# Side chain by side chain: a minibinder against an aminotransferase-fold enzyme

The starting design is a helical minibinder of 92 residues, modelled against an aminotransferase class I/II-fold pyridoxal phosphate-dependent enzyme. Its third helix lies against two target helices, while its second and fourth add contacts on the flanks. All structures and binding outcomes here are computational estimates, and none has been measured.

Target sequence: MPAEPASVVCPPPAHEEAGTGGDLLHHTDDRSPLPRPDWLDRSLRDGVAACTSYPDPTVAQRAVARRHDRRTEDVLVTAGATEASFLLARARPWQRPVVVHPQLTTPDVALRAAGRTSIHVLCRPGNGFALEPDSIPADADLVVIGNPADPTGRLHPAATIRALCRPGRVVVVDESFMDFVPGQPDGLAGHRVTGLLVIRTLAKLWSMPGIPAGYVIGDPAVLADLRAQQPPWSVSTPALHAIAATAGPEAAREAVRRARRTEQHRRILVDGLSELGVEVTASSAPFVLARLGSAARILRGQGIAVRRVDTVPGLDDTWIRITVPEPPVTRHLIAALGVHTAWR

Starting design: MSEEEKKKKAKKMLDLVLKEVKDEEEYKAAKKKMEAARDAEGLLEQVRHYVIYYIVSNPDLSKEKREKLRKVRLIVDSDPSEALRLLEEVLG

Computed backbone of the complex, before any changes:
């Protein structure tokens, strides 16, 4: 069991929300259920073997830049998406930082730790949690948005997010779940836009939450400010090896395969919930947000990873996040729910 | 309808839907649960469970068959005779 930090800034919620037993070890809370590929495990082991030298990010930065058709100066490797958020919060004296919710609250925590108060812009369930650009204050100097968002699964059009960019503003897109979107048509990592940053992580699709590994890609002037806040060698050599390996063409083919598998499994879950008249929002993530708060006990009894979302701005306890399970588990889940006729 | 008549009809309905369960471990578990049931209410609950299980497992069902199975789920407690007739029509 992971220890909770003494001044809990970003608690690891997954094990606590899944704490009804070990059955959830078959399904990650927000990561692929497939084992890590052998080539990734070998790369991690090679990284351990190379730990007699200080970490050198050069190979990983070049690999990421090549993957996204960017320059190496457009890439900053990080110890996961969490380090990226904390570097961002300290990078500039943000006066009007906006966090678009519902999403992960890590940006709010990071901004608060840096002495800032975030402004919340709420996407609403009535239109599937779509971002309305006019709701962003004109004087926002920072906008942080998840795409696809956790916990809604909402995928925003790339054009909508690019339209938020303007002089004097930084737009940061947390794409931690973008590898679950087949083909990534709304991914922004390859887009050269002044003031745009994109966060990526290996924790989700590659099942690596125990070795924080990720990167920020975007405007090099903004990245320089993040880099100035980054401790030397914060990204371990095993993490750097994994970042390089997952940026290659074999990894790209595997990621598409995993994304399509998840999309197929998600459709089975959504269709089953719809059969029961359950309100589910459209999702492009390995989870769905459903109006099933009263069913949390039943879901956990079926071995389904569920997450409370009532602490997420814009949501309440009538919603739960359901990790997309394998189809046999989905059939059991829907059948168990179908015994009861009152979920609303 | 007597308790024994309801149980008999519920077991017939369960036999119809369970023969459509292709997962061997699920079939075995379901048969065990059916044989352990103590009352008609428990058996009818299992019928609702496996009717929905069948719908979810068979996305290519015709609109007509799907609607009949939905009706079985809705009426199995109040009209087990009609529920059985519908199940025989769809699955028999």
């Amino acid at each position: 069991m992971p220890a909770e930090p003494a001044s809990v800034v970003c608690p690891p919620p997954a094990h606590e929300e899944a704490g009804t037993g070990g059955d959830l070890l078959h399904h990650t809370d927000d990561r692929s259920p497939l084992p890590r590929p052998d080539w990734l495990d070998r790369s991690l082991r090679d990284g351990v073997a190379a730990c007699t030298s200080y970490p050198d990010p050069t190979v990983a930065q070049r690999a990421v830049a090549r993957r996204h058709d960017r320059r190496t100066e457009d890439v900053l490797v990080t110890a996961g998406a969490t380090e990226a958020s904390f570097l961002l919060a300290r990078a500039r004296p943000w006066q009007r930082p906006v966090v678009v919710h519902p999403q992960l609250t890590t940006p709010d925590v990071a901004l608060r730790a840096a002495g800032r108060t975030s402004i919340h812009v709420l996407c609403r369930p009535g239109n599937g949690f779509a971002l309305e650009p006019d709701s962003i204050p004109a004087d926002a100097d920072l906008v942080v948005i998840g795409n696809p968002a956790d916990p809604t699964g909402r995928l925003h059009p790339a054009a909508t997010i690019r339209a938020l960019c303007r002089p004097g503003r930084v737009v940061v897109v947390d794409e931690s779940f973008m590898d679950f979107v087949p083909g990534q048509p709304d991914g922004l990592a390859g887009h050269r836009v002044t003031g745009l940053l994109v966060i990526r992580t290996l924790a989700k699709l590659w099942s690596m939450p125990g070795i924080p590994a990720g990167y920020v890609i975007g405007d090099p002037a903004v990245l320089a400010d993040l880099r100035a806040q980054q401790p030397p060698w914060s990204v371990s050599t095993p993490a750097l090896h994994a970042i390089a390996a997952t940026a290659g063409p074999e990894a790209a083919r595997e990621a598409v395969r995993r994304a399509r598998r998840t999309e197929q499994h998600r459709r089975i879950l959504v269709d089953g919930l719809s059969e029961l008249g359950v309100e589910v929002t459209a999702s492009s993530a390995p989870f769905v947000l459903a109006r099933l708060g009263s069913a949390a006990r039943i879901l956990r009894g079926q071995g389904i990873a569920v997450r409370r979302v009532d602490t997420v701005p814009g949501l309440d306890d009538t919603w739960i996040r359901i990790t997309v399970p394998e189809p046999p588990v989905t059939r059991h889940l829907i059948a168990a729910l179908g015994v009861h006729t009152a979920w609303r | 309808m007597s308790e024994e008549e309801k149980k008999k009809k519920a077991k017939k309905m369960l036999d119809l839907v369970l023969k459509e369960v292709k997962d061997e471990e699920e079939y075995k578990a379901a048969k065990k649960k059916m044989e352990a049931a103590r009352d008609a209410e428990g058996l009818l609950e299992q019928v609702r469970h496996y009717v929905i299980y069948y719908i979810v497992s068979n996305p290519d069902l015709s609109k007509e068959k799907r609607e009949k199975l939905r009706k079985v789920r809705l009426i199995v407690d109040s009209d087990p005779s009609e529920a059985l007739r519908l199940l025989e029509e769809v699955l028999g």

On binder helix 3, E45, H49, I52, Y53, I55 and V56 cover target residues E275, L276, R331, I334, A335 and V339. Around them, binder E26 hydrogen-bonds to target H332, binder R70 forms a salt bridge with target E275, and binder R73 hydrogen-bonds to the target backbone.

Each round makes one substitution in the binder and compares the result with the parent sequence, the best design so far.

## Round 1: I55K

Binder I55 rests against target E275. With lysine in its place, computed binding goes down, and the parent sequence stays. The variant has no reliable placement on the target. Lysine could in principle pair with glutamate, but that may not make up for losing isoleucine's compact hydrocarbon surface.

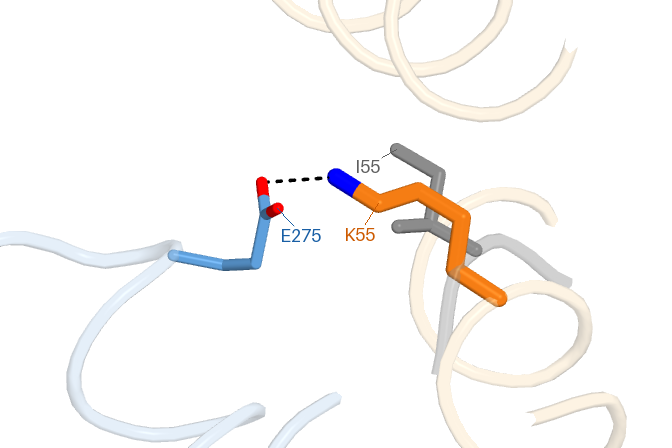
I55K beside target E275, with the old side chain in gray, the new one in orange and the target's residues in blue. Throughout, dashed lines are the polar contacts of just the one model drawn; the text counts only contacts that most of the models share.

## Round 2: I55M

Methionine now replaces the same isoleucine next to target E275. This variant is inferior by the score, and its position is also uncertain. Since both substitutes are long and flexible, the site may prefer a stiffer, branched side chain.

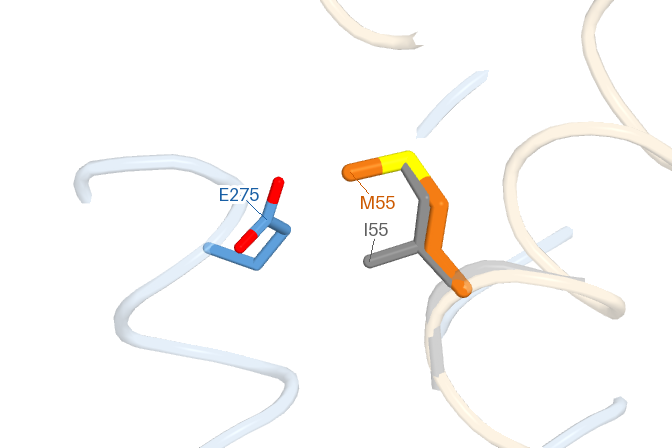
I55M overlaid on the parent's pose, near target E275.

## Round 3: I52W

Binder I52, nestled against target L276, I334 and A335, becomes tryptophan. The result is a predicted loss, with no trustworthy bound arrangement. The double ring is plausibly too bulky for this hydrophobic spot.

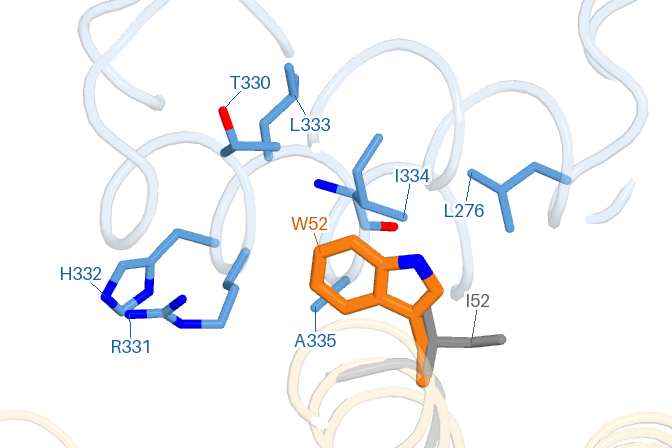
I52W overlaid on the parent's pose, with target L276 and T330 through A335.

## Round 4: V56A

Alanine replaces binder V56, which touches target R331 and I334. The substitution is expected to hurt, so valine stays. How the variant docks is unclear, but removing two methyl groups probably sacrifices useful packing.

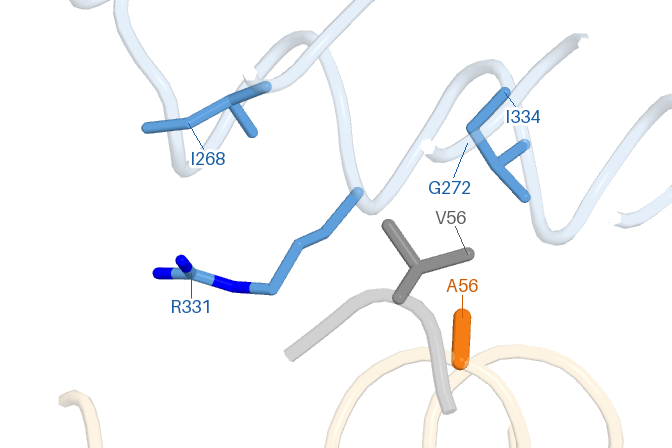
V56A with target I268, G272, R331 and I334.

## Round 5: H49Y

Binder H49, lying over target A335 and V339, changes to tyrosine. Computed binding goes up sharply, and H49Y enters the parent sequence.

Y49 keeps those contacts, extends to target A336 and H332, and hydrogen-bonds to H332. Elsewhere, binder Y53 meets target H332 and binder R66 forms a salt bridge with target E275, while binder I52 loses target L276. Tyrosine likely suits this surface because the small alanines leave room for its ring, and its hydroxyl can reach a polar partner.

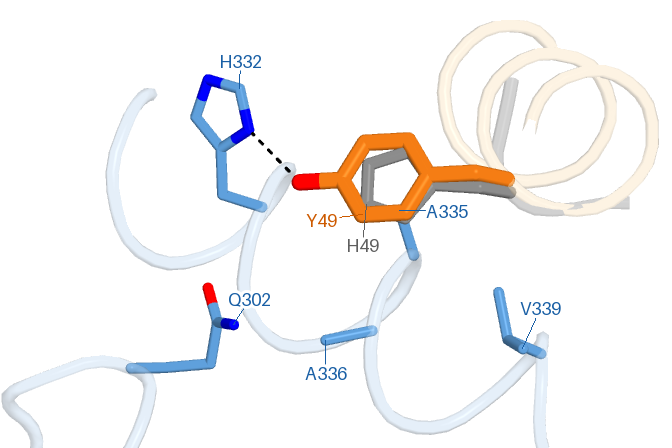
H49Y with target Q302, H332, A335, A336 and V339.

## Round 6: R73E

On binder helix 4, R73 hydrogen-bonds to the backbone of target G338 and H340, where a helix gives way to a loop. Swapping it for glutamate brings a large predicted loss. E73 only grazes G338, and a new hydrogen bond from binder S57 to target R331 does not compensate. The end of a helix exposes carbonyl oxygens, which probably welcome arginine's hydrogen-bond donors and repel a carboxylate.

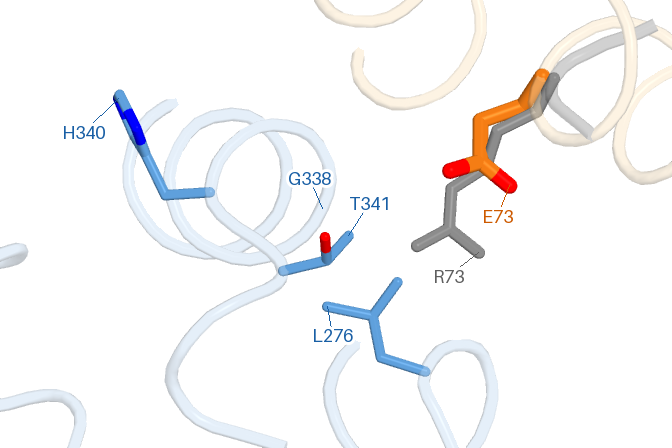
R73E with target L276, G338, H340 and T341.

## Round 7: Y49Q

Glutamine takes the place of binder Y49, which bonds to target H332 and covers A335, A336 and V339. By the score, the variant is far inferior, and it settles into no dependable pose. Glutamine can form hydrogen bonds too, so tyrosine's advantage over both it and histidine may lie in combining reach with a broad ring.

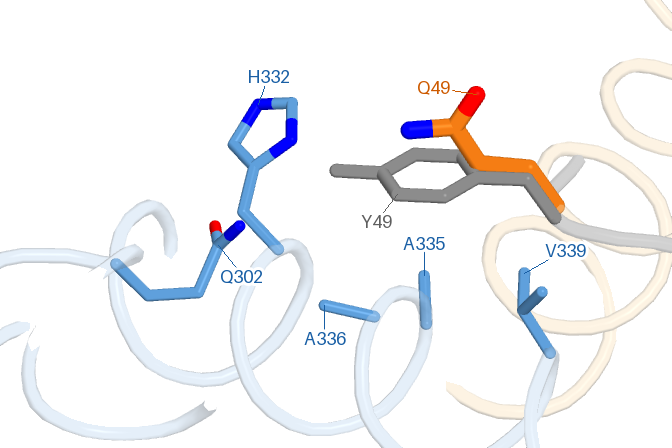
Y49Q overlaid on the parent's pose, with target Q302, H332, A335, A336 and V339.

## Round 8: I52V

Binder I52, now touching target I334 and A335, is shortened by one carbon to valine. This gives a predicted gain and is carried forward. V52 retains both partners and adds target G338. Binder Y53 also picks up target A335, though binder Y49 stops packing against target H332. A smaller side chain may let the helices sit closer together.

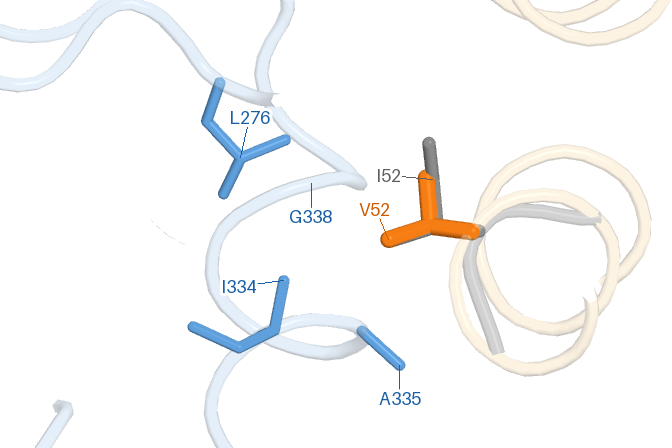
I52V with target L276, I334, A335 and G338.

## Round 9: A29K

A29, on binder helix 2, has no consistent contact with the target. When it becomes lysine, computed binding goes down. K29 finds no steady partner either, yet binder V52 loses target G338, binder Y53 loses target A335, and binder R73 loses its bond to target H340. The effect appears indirect, perhaps through a shift in the binder's own helices.

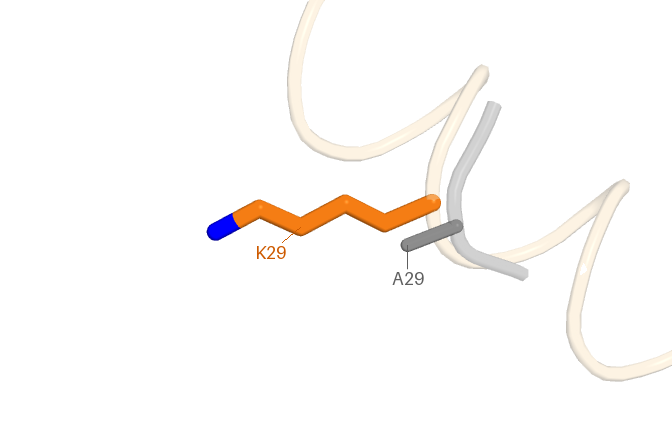
A29K, with no target residue close enough to be drawn.

## Round 10: S57E

Binder S57, which just brushes target R331, is exchanged for glutamate. The change is expected to hurt considerably. E57 does lie against R331, although no salt bridge appears despite their opposite charges. The contacts do not explain this loss.

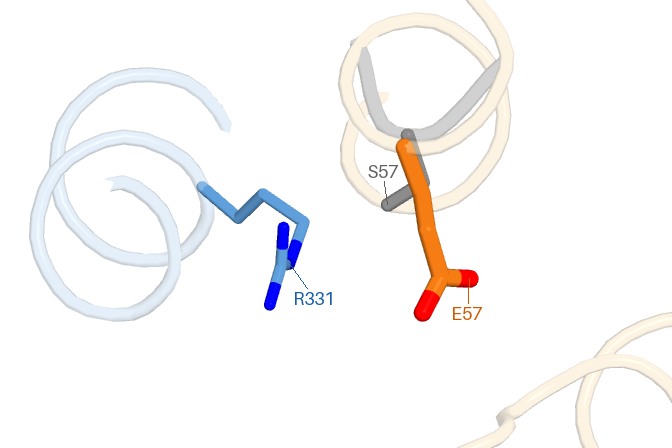
S57E beside target R331.

## Round 11: R70V

Valine replaces binder R70, which leans on target E275 and forms a salt bridge with it. The predicted loss is large. V70 hardly reaches E275, while binder V52 loses target G338 and binder R73 loses its bond to target H340. Arginine's length and charge seem to steady this whole side of the interface.

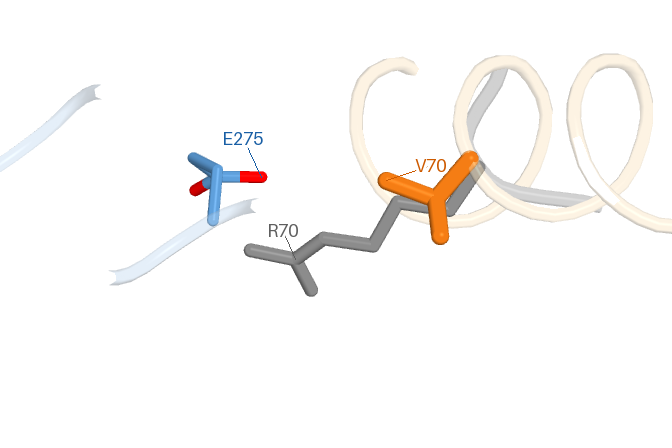
R70V beside target E275.

## Round 12: V52L

Binder V52, seated against target I334, A335 and G338, becomes leucine. Computed binding falls steeply, so valine remains.

L52 trades G338 for target L276. Binder R48 loses a hydrogen bond to the backbone of target V339, and binder Y53 and R73 lose their packing against target A335 and G338, respectively. Binder S57 gains a bond to target R331. Taken with isoleucine and tryptophan, this suggests a tight site that prefers a small side chain branched near the backbone.

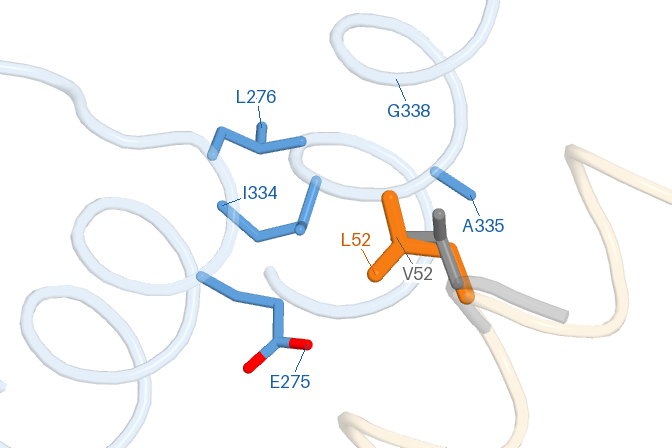
V52L with target E275, L276, I334, A335 and G338.

## Round 13: V56R

Arginine is substituted for binder V56, next to target R331 and I334. The variant is far inferior by the score and cannot be placed with confidence. A long, positive side chain may crowd the site and repel R331. Alanine also fared worse here, so a medium-sized hydrophobic residue seems the better fit.

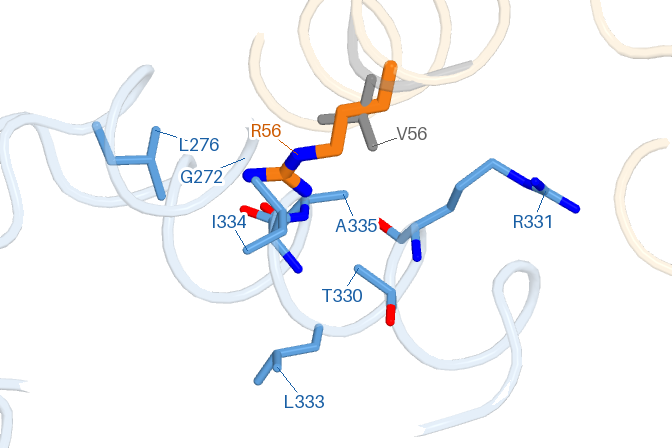
V56R overlaid on the parent's pose, with target residues including L276, R331, I334 and A335.

## Round 14: L44V

L44, on binder helix 3, makes no lasting target contact and is changed to valine. The substitution is expected to help, and it joins the parent sequence. V44 likewise stays off the target, but nearby binder R48 now touches target T341 and gives up its backbone bond to target V339. A small adjustment of the helix could be responsible, though the contacts leave the cause open.

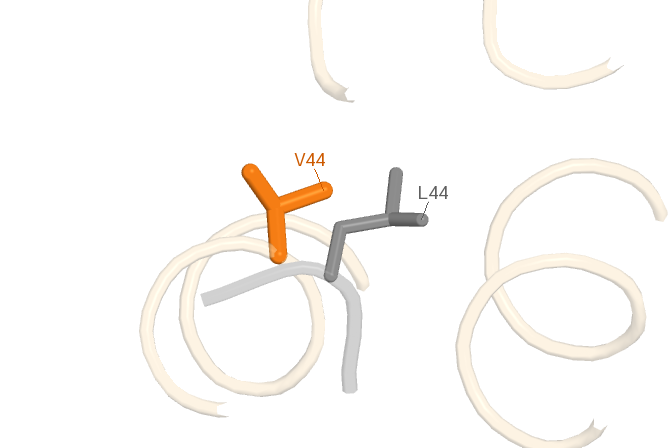
L44V, with no target residue near enough to show.

## Round 15: E45D

Binder E45, which sits against target V339, is shortened to aspartate. Computed binding is essentially unchanged, and the parent sequence keeps glutamate. D45 still touches V339, suggesting that the exact length of this acidic side chain matters little.

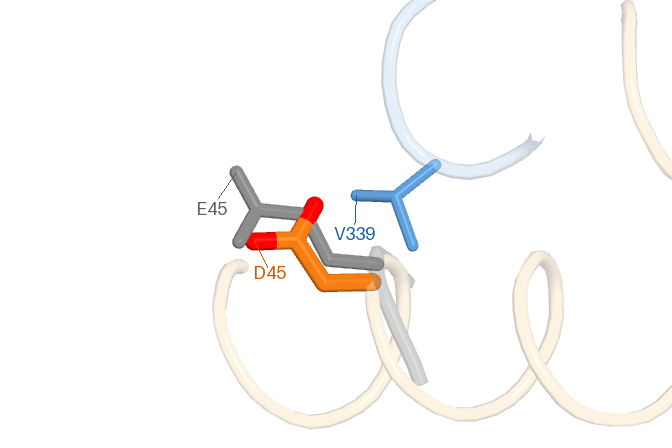
E45D beside target V339.

## Round 16: Y53V

Binder Y53 spreads across target R331, H332 and A335. Putting valine there produces a large predicted loss, so tyrosine stays. V53 makes only glancing contact with A335, and binder E26 no longer packs against target H332. Valine is probably too short to span the surface that the ring covers.

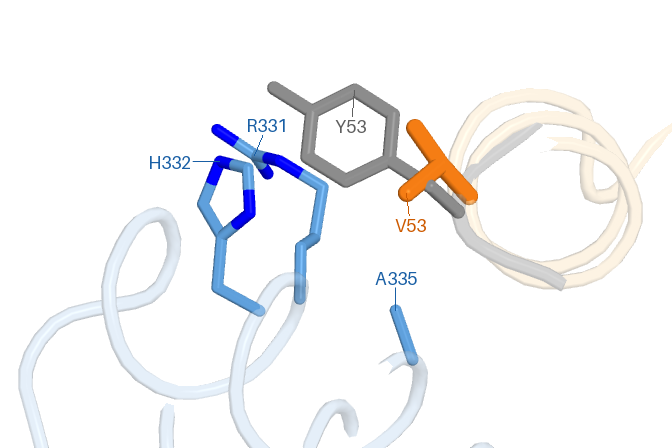
Y53V with target R331, H332 and A335.

## What this target wants from a binder

The best design carries L44V, H49Y and I52V. It is far superior to the start by the score, and its interface is predicted with confidence.

Final design: MSEEEKKKKAKKMLDLVLKEVKDEEEYKAAKKKMEAARDAEGLVEQVRYYVVYYIVSNPDLSKEKREKLRKVRLIVDSDPSEALRLLEEVLG

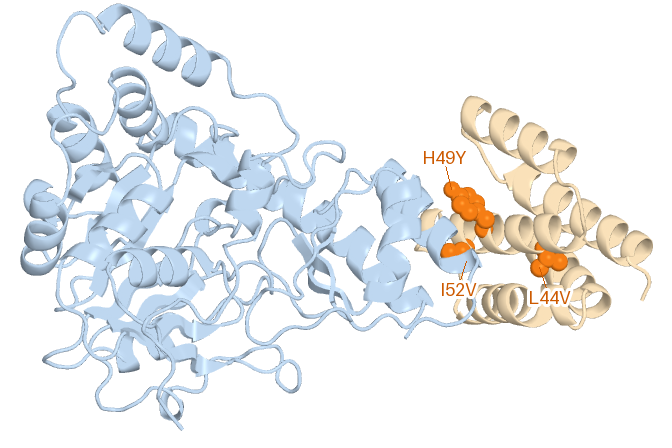
The whole final complex, with the target in pale blue, the binder in pale orange and the side chains that differ from the start as orange spheres.

The predictions favor a central binder helix whose side chains closely match the target's contours. Tyrosines at binder positions 49 and 53 cover the surface around target H332 and A335. Valines at binder positions 52 and 56 fit against target I334, and isoleucine at 55 rests on target E275. Away from direct contact, the models prefer valine to leucine at binder position 44, and alanine to lysine at 29.

At the rim, the predictions favor long, positive side chains: binder R66 and R70 for target E275, and binder R73 for the backbone of target G338 and H340. Binder position 45 accepts either acidic residue.

The changes to avoid in the binder, by these predictions, are added bulk at 52, loss of the rings at 49 or 53, flexible chains at 55, alanine or arginine at 56, glutamate at 57, and removal of the arginines at 70 or 73.